Designing a minibinder for an LPD29 domain

A phenylalanine juts from a helix near the end of the target, the LPD29 domain-containing protein of Providencia alcalifaciens. Around it runs a hydrophobic strip, with polar loops nearby. All structures and binding effects here are computed, with nothing measured in the laboratory.

Target: MQQAETFEKVKITEEEQKQHEFNQGGELHRHNEKYNHLTQRESKSDSEIKLVGKNIRADLKKHFPKTKFSVRMRHYTAYSISWNYGSTVDNVDSILMKYKIGHFNAYEDYHYNEDTPFNVIYGGVDYVFTDRKYSDEKIEMAIQFLLKNMVSFIVLIRTL

Starting binder, 79 residues: MMQEIPAAMAELVFEEGIDDPDEVLEIIKKEYPGLSEDEREFILFLIDVMLNDLSESEKKLISKLGKEMIKEIKKLKSN

Co-folded model of the target and the binder:
Amino acid sequence: MQQAETFEKVKITEEEQKQHEFNQGGELHRHNEKYNHLTQRESKSDSEIKLVGKNIRADLKKHFPKTKFSVRMRHYTAYSISWNYGSTVDNVDSILMKYKIGHFNAYEDYHYNEDTPFNVIYGGVDYVFTDRKYSDEKIEMAIQFLLKNMVSFIVLIRTL
Amino acid sequence: MMQEIPAAMAELVFEEGIDDPDEVLEIIKKEYPGLSEDEREFILFLIDVMLNDLSESEKKLISKLGKEMIKEIKKLKSN
Repeated sequence: MQQAETFEKVKITEEEQKQHEFNQGGELHRHNEKYNHLTQRESKSDSEIKLVGKNIRADLKKHFPKTKFSVRMRHYTAYSISWNYGSTVDNVDSILMKYKIGHFNAYEDYHYNEDTPFNVIYGGVDYVFTDRKYSDEKIEMAIQFLLKNMVSFIVLIRTL
Repeated sequence: MMQEIPAAMAELVFEEGIDDPDEVLEIIKKEYPGLSEDEREFILFLIDVMLNDLSESEKKLISKLGKEMIKEIKKLKSN
């Protein structure tokens, strides 16, 4: 009995199992009702970056219908999403990060850009930038302005 | 005076339950037609903060202050 043959068969089986799990993940996403508002990739000839933009806009409209977003493609590798008010950056990121490709593989430590099963069906992009134009510091200043203004008004009126 | 606007915003947001910042702003613009574009943009920012960025304790406090301001304003306008 040759150990070299047994080791090679085990390695091939592990690769086949990994591929099966990836394909099964993709098929689950095709039928996931959470994504019924999204457009699926129909062929390899479809522009993936344009598909991502379509799906990002559909996701934003579904989850944050009262927020006005600017969605812009950058260099065919990224999308920039910006807004002045409405949903927090954390809430928007929680919806949009699935479009970002890439994850760490322990065997391939330096391989940074790899499609997920979601990306194969609904598209992926290298970078997703989110920018709410008001910083946390500016928001806190606004809260303090509201409180100070309202308290000062009441005190002034009552002391007259 | 424009210092009344935080109370008007709080009433629209917390008492009337309007959750659309553009709707709140349109009501404010109608009640205070002399606002500049810069003032309207700042008010829209304050509405957004009031709707999305307050802790529960901040919501309760601002709502209480808004009601108190409205009460005092009504006393001043009463003849």

Each trial mutates the parent sequence, meaning the best binder so far, and is judged against it. Mutated positions always belong to the binder, and the residues they contact belong to the target.

Trial 1. Is the target predicted to be bound less tightly after L44N/E72D? Leu44, in helix 3, has no steady contact. Glu72, in helix 4, touches Ile157 and forms a salt bridge with Arg158.

Result: No, more tightly, and this becomes the parent sequence. Asn44 packs against Thr88 and hydrogen-bonds to Arg132 and the Val89 backbone, while Asp72 keeps the salt bridge. Elsewhere, binder Lys29 pairs with Asp90 and binder Glu37 bonds to Asn91. This new polar foothold plausibly explains the gain, though neither mutation is tested alone.

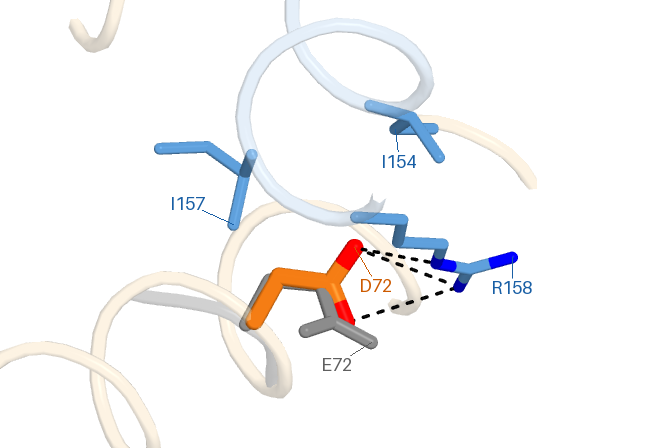
E72D beside target Ile154, Ile157 and Arg158, with the old side chain gray, the new one orange and the target blue. Only one of the repeated predictions is pictured each time, with dashes for its possible hydrogen bonds; some don't hold up in repeat predictions, and the text doesn't count them.

Trial 2. How does E37H/V49I rate for predicted binding? In helix 3, Glu37 hydrogen-bonds to Asn91, and Val49 sits against Ile139, Ala142 and Ile143.

Result: Very harmful, most likely. His37 finds no steady partner, Ile49 loses Ile143, and binder Lys29 loses its salt bridge. Both a weakened polar foothold and a poorer fit for the larger isoleucine could contribute.

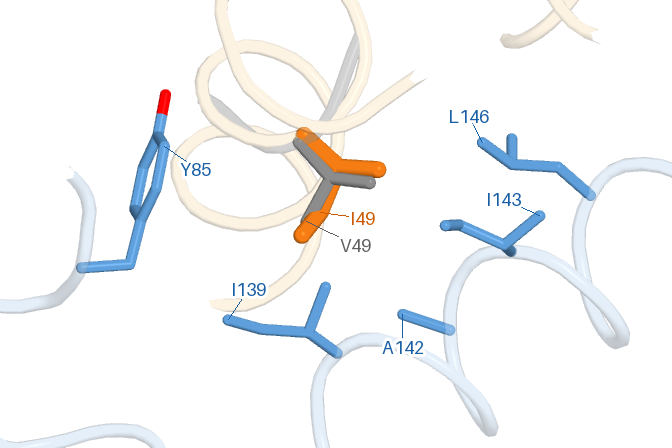
V49I near target Ile139, Ala142 and Ile143.

Trial 3. How would modelled binding shift with N44L/L54A? Asn44 bonds to Val89 and Arg132, and Leu54, in a loop, rests on Ile143.

Result: It would likely weaken. Leucine cannot make the side-chain hydrogen bonds of asparagine, and the links to Asp90 and Asn91 also vanish. The small Ala54 only grazes Ile143, which may add to the loss.

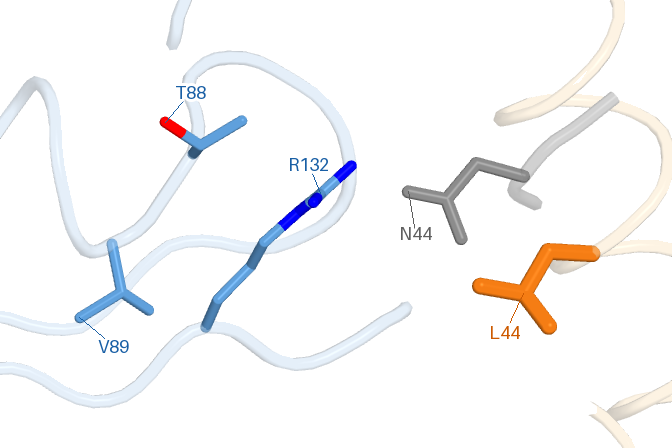
N44L beside target Thr88, Val89 and Arg132.

Trial 4. Does Q3F/F42E bring a predicted gain in affinity? Gln3, in the opening loop, touches Phe153. Phe42, in helix 3, lies against Phe145, and its backbone bonds to Tyr85.

Result: No, predicted affinity falls sharply. Phe3 still meets Phe153, but Glu42 hardly reaches Phe145 and the binder shifts position. Replacing an aromatic contact with a charge is the likelier cause.

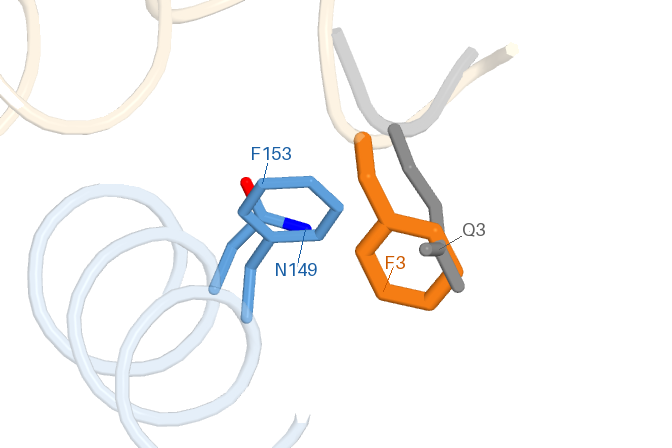
Q3F beside target Asn149 and Phe153.

Trial 5. Is the target expected to be bound less tightly after M2I/D22E? Met2, in the opening loop, has no steady contact. Asp22, in helix 2, lies near the like-charged Asp93.

Result: No, more tightly, and both mutations join the parent sequence. Ile2 still has no steady partner. Glu22 remains near Asp93 but also reaches Val89, so its extra length may help.

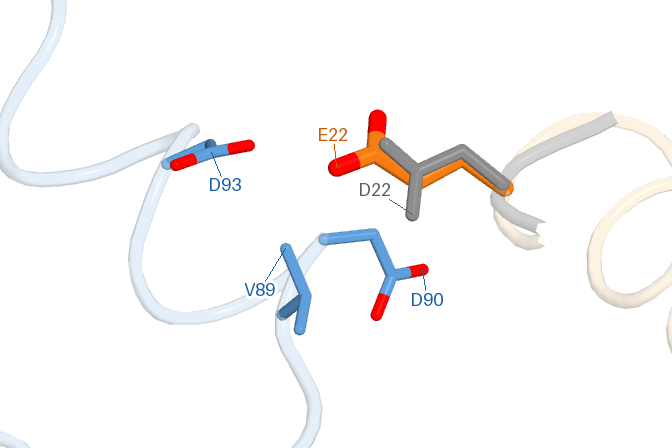
D22E near target Val89, Asp90 and Asp93.

Trial 6. How does Q3H/P6V rate for predicted binding? Gln3 touches Phe153, and Pro6, in helix 1, meets Leu146 and Met150.

Result: Neutral, most likely, so the parent sequence stays. His3 adds contact with Asn149, and Val6 keeps proline's partners, apparently because it is similarly small and nonpolar.

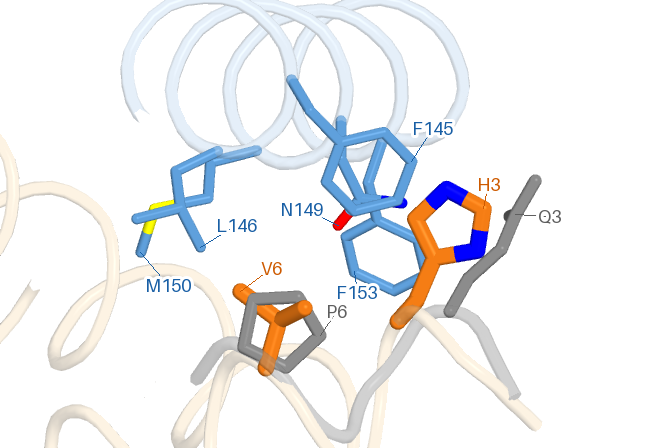
Q3H/P6V beside target Leu146, Asn149, Met150 and Phe153.

Trial 7. How would modelled binding shift with E22L/E58A? Glu22 touches Val89 near Asp93, and Glu58, in helix 4, leans on Ile143.

Result: It would likely weaken greatly. No reliable binding arrangement emerges, so contacts cannot explain the loss. Alanine may be too short for Ile143, or leucine ill-suited to the acidic surroundings of Val89.

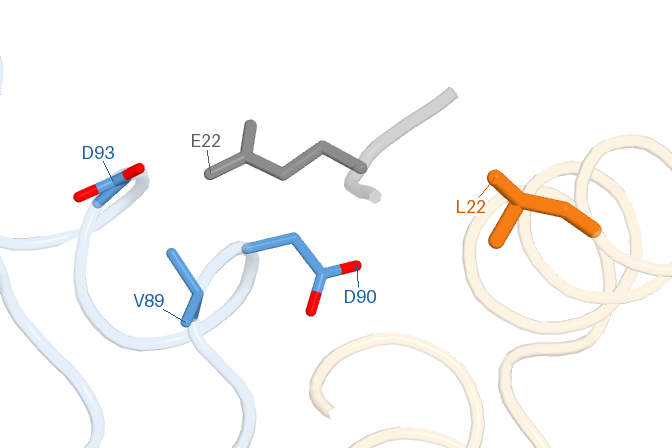
E22L near target Val89, Asp90 and Asp93.

Trial 8. Does L61I/L76V bring a predicted gain in affinity? In helix 4, Leu61 rests on Leu147 and Leu76 only brushes Ile157.

Result: No, predicted affinity is about unchanged, and neither is kept. Ile61 draws back from Leu147 while Val76 settles against Ile157, so these small hydrophobic adjustments may cancel.

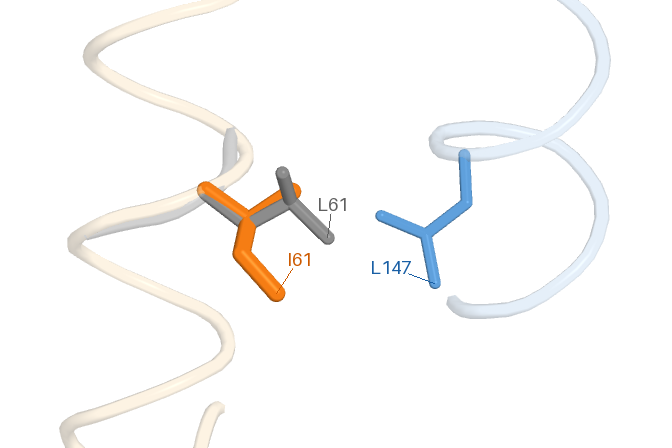
L61I beside target Leu147.

Trial 9. Is the target predicted to be bound less tightly after L46Q/L61E? Leu46, in helix 3, nestles among Ala142, Phe145 and Leu146, and Leu61 covers Leu147.

Result: Yes, far less tightly, with no dependable placement of the binder. Burying an amide and a carboxylate against nonpolar residues probably strips them of water without supplying new hydrogen bonds.

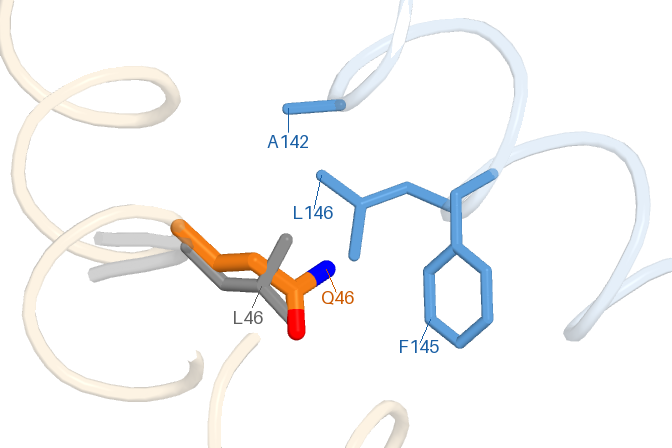
L46Q near target Ala142, Phe145 and Leu146.

Trial 10. How does K29Y/L65M rate for predicted binding? Lys29, in helix 2, pairs with Asp90. Leu65, in helix 4, contacts Met150, Val151 and Ile154.

Result: Neutral, most likely, and the parent sequence stands. Tyr29 has no steady contact, suggesting that the salt bridge is dispensable. Met65 trades Ile154 for Leu147 and keeps the site hydrophobic.

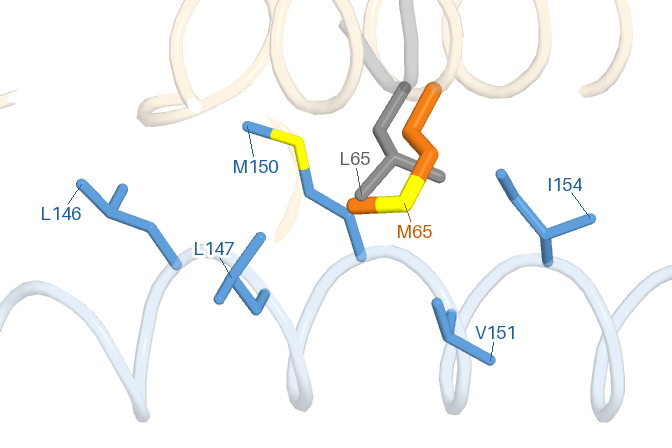
L65M among target Leu147, Met150, Val151 and Ile154.

Trial 11. How would modelled binding shift with Q3L/I73W? Both Gln3 and Ile73, in helix 4, touch Phe153.

Result: It would probably hardly shift, so neither is retained. Leu3 makes only glancing contact, while Trp73 lies against Phe153. This end of the site seems to have room for bulk without rewarding it.

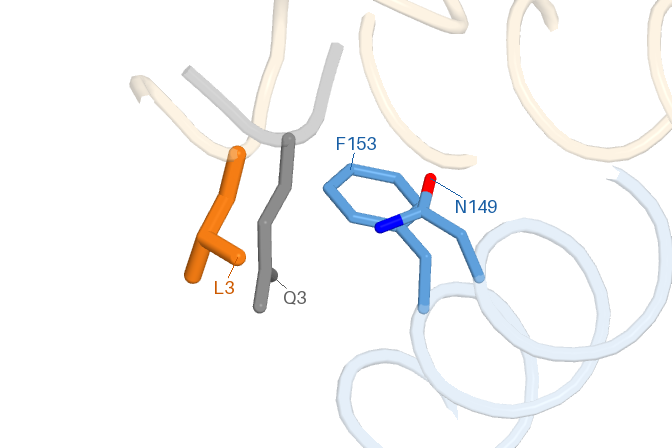
Q3L beside target Asn149 and Phe153.

Trial 12. Does D53M/E68Y bring a predicted gain in affinity? Asp53, in a loop, touches Ile139. Glu68, in helix 4, meets Ile154 and pairs with Arg158.

Result: No, predicted affinity drops steeply. Met53 adds contact with Tyr134, and Tyr68 keeps Ile154 but cannot form the salt bridge. The lost charge pair may outweigh the added packing, although Met53 could share the blame.

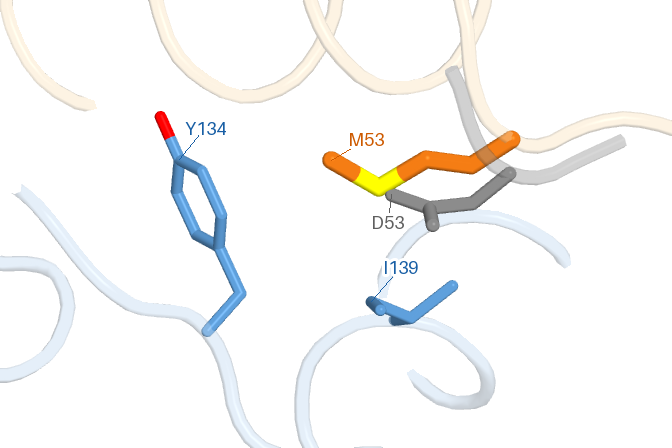
D53M beside target Tyr134 and Ile139.

Trial 13. Is the target expected to be bound less tightly after L46E/L76F? Leu46 sits against Ala142, Phe145 and Leu146, while Leu76 skims Ile157.

Result: Yes, far less tightly, and no convincing complex forms. As in trial 9, a polar side chain at position 46 faces a nonpolar patch, making it the main suspect.

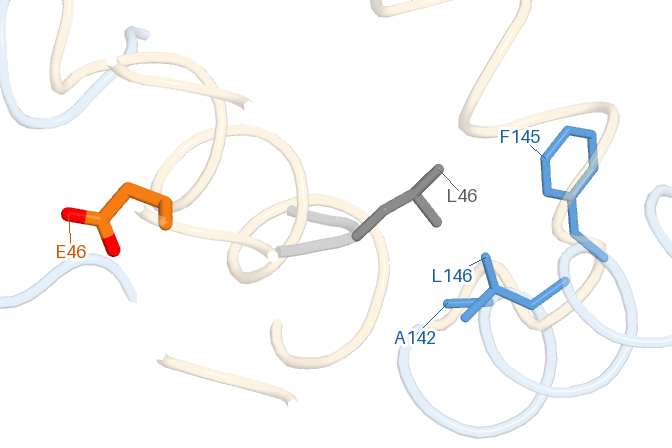
L46E near target Ala142, Phe145 and Leu146.

Trial 14. How does P6L/L65D rate for predicted binding? Pro6 meets Leu146 and Met150, and Leu65 contacts Met150, Val151 and Ile154.

Result: Very harmful, most likely. The binder finds no trustworthy position. A buried charge at 65 is a plausible cause, though the larger Leu6 might also crowd the interface.

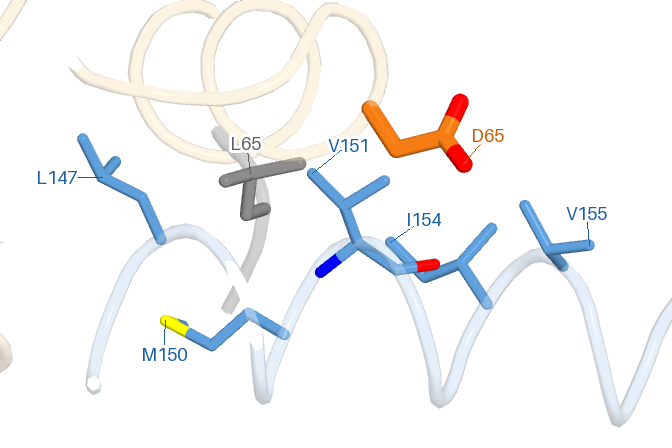
L65D near target Met150, Val151 and Ile154.

Trial 15. How would modelled binding shift with E22D/N44L? Glu22 touches Val89, and Asn44 bonds to Arg132 and the Val89 backbone.

Result: It would likely weaken greatly. Neither restored residue holds a steady contact, and binder Lys29 parts from Asp90. With trial 3, this suggests that Asn44 anchors the polar foothold, perhaps helped by Glu22.

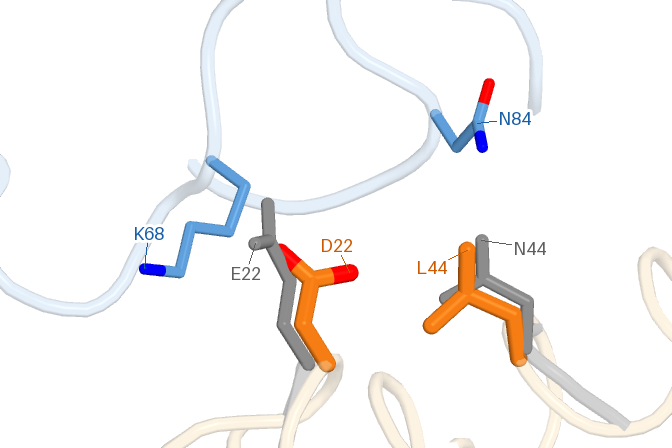
E22D/N44L with target Lys68 and Asn84.

Trial 16. Does E58V/L65R bring a predicted gain in affinity? Glu58 leans on Ile143, and Leu65 covers Met150, Val151 and Ile154.

Result: No, predicted affinity falls sharply, leaving no reliable bound structure. The hydrophobic patch facing position 65 seems to reject either charge. However, trial 7 also replaced Glu58 and fared badly, so that loss may matter too.

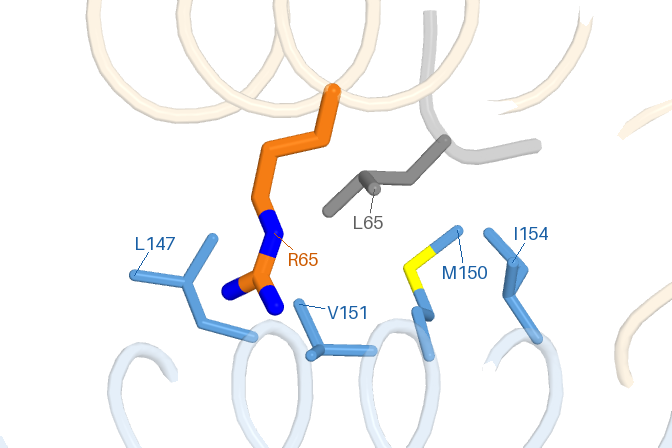
L65R near target Met150, Val151 and Ile154.

Trial 17. Is the target predicted to be bound less tightly after M50F/L76F? Met50, in helix 3, touches Leu146, and Leu76 just grazes Ile157.

Result: Yes, less tightly. Phe50 keeps Leu146 and Phe76 reaches Ile157 and Leu160, yet the binder loses its Val89 contacts and its salt bridge to Asp90. The bulky rings may nudge it away from that polar region.

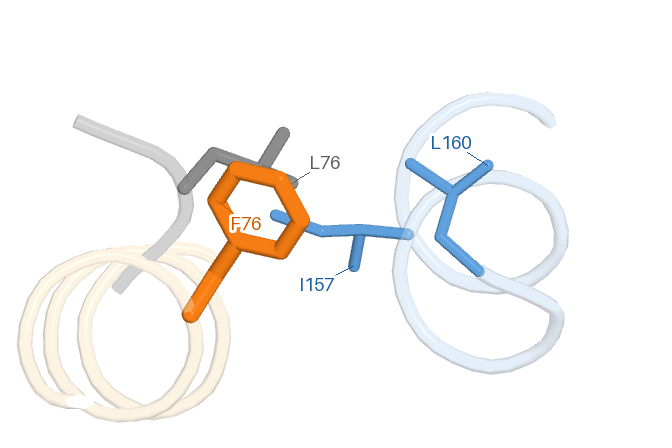
L76F beside target Ile157 and Leu160.

The best design is the parent sequence from trial 5. It carries M2I/D22E/L44N/E72D and is predicted to bind far better than the starting binder, with a confidently modelled interface.

Final binder: MIQEIPAAMAELVFEEGIDDPEEVLEIIKKEYPGLSEDEREFINFLIDVMLNDLSESEKKLISKLGKEMIKDIKKLKSN

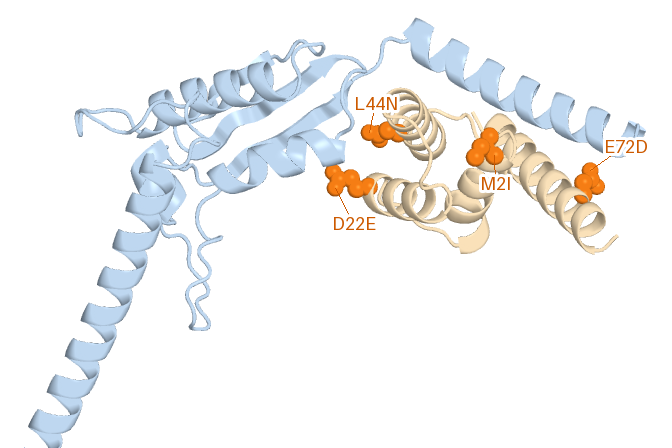
The final complex, with the target pale blue, the binder pale orange and side chains that differ from the start as orange spheres.

The predictions favor a binder that covers the target's hydrophobic strip, from Ile139 to Ile157, with nonpolar side chains on helices 3 and 4. Binder Phe42, Phe45, Leu46, Val49, Ile62, Leu65 and Met69 form this core, although Phe45, Ile62 and Met69 are never varied. Position 65 appears to accept leucine or methionine, and positions 3, 6 and 73 allow some variety.

Around that core, the predictions favor Asn44 for hydrogen bonds to target Val89 and Arg132, Glu22 reaching Val89, Glu37 facing Asn91, Glu58 beside Ile143, and acidic residues at 68 and 72 for Arg158. They argue against polar or charged side chains at 42, 46 and 65, leucine at 44, and added aromatic bulk at 50 and 76 together. Because every trial pairs two mutations, each single-position preference remains an inference.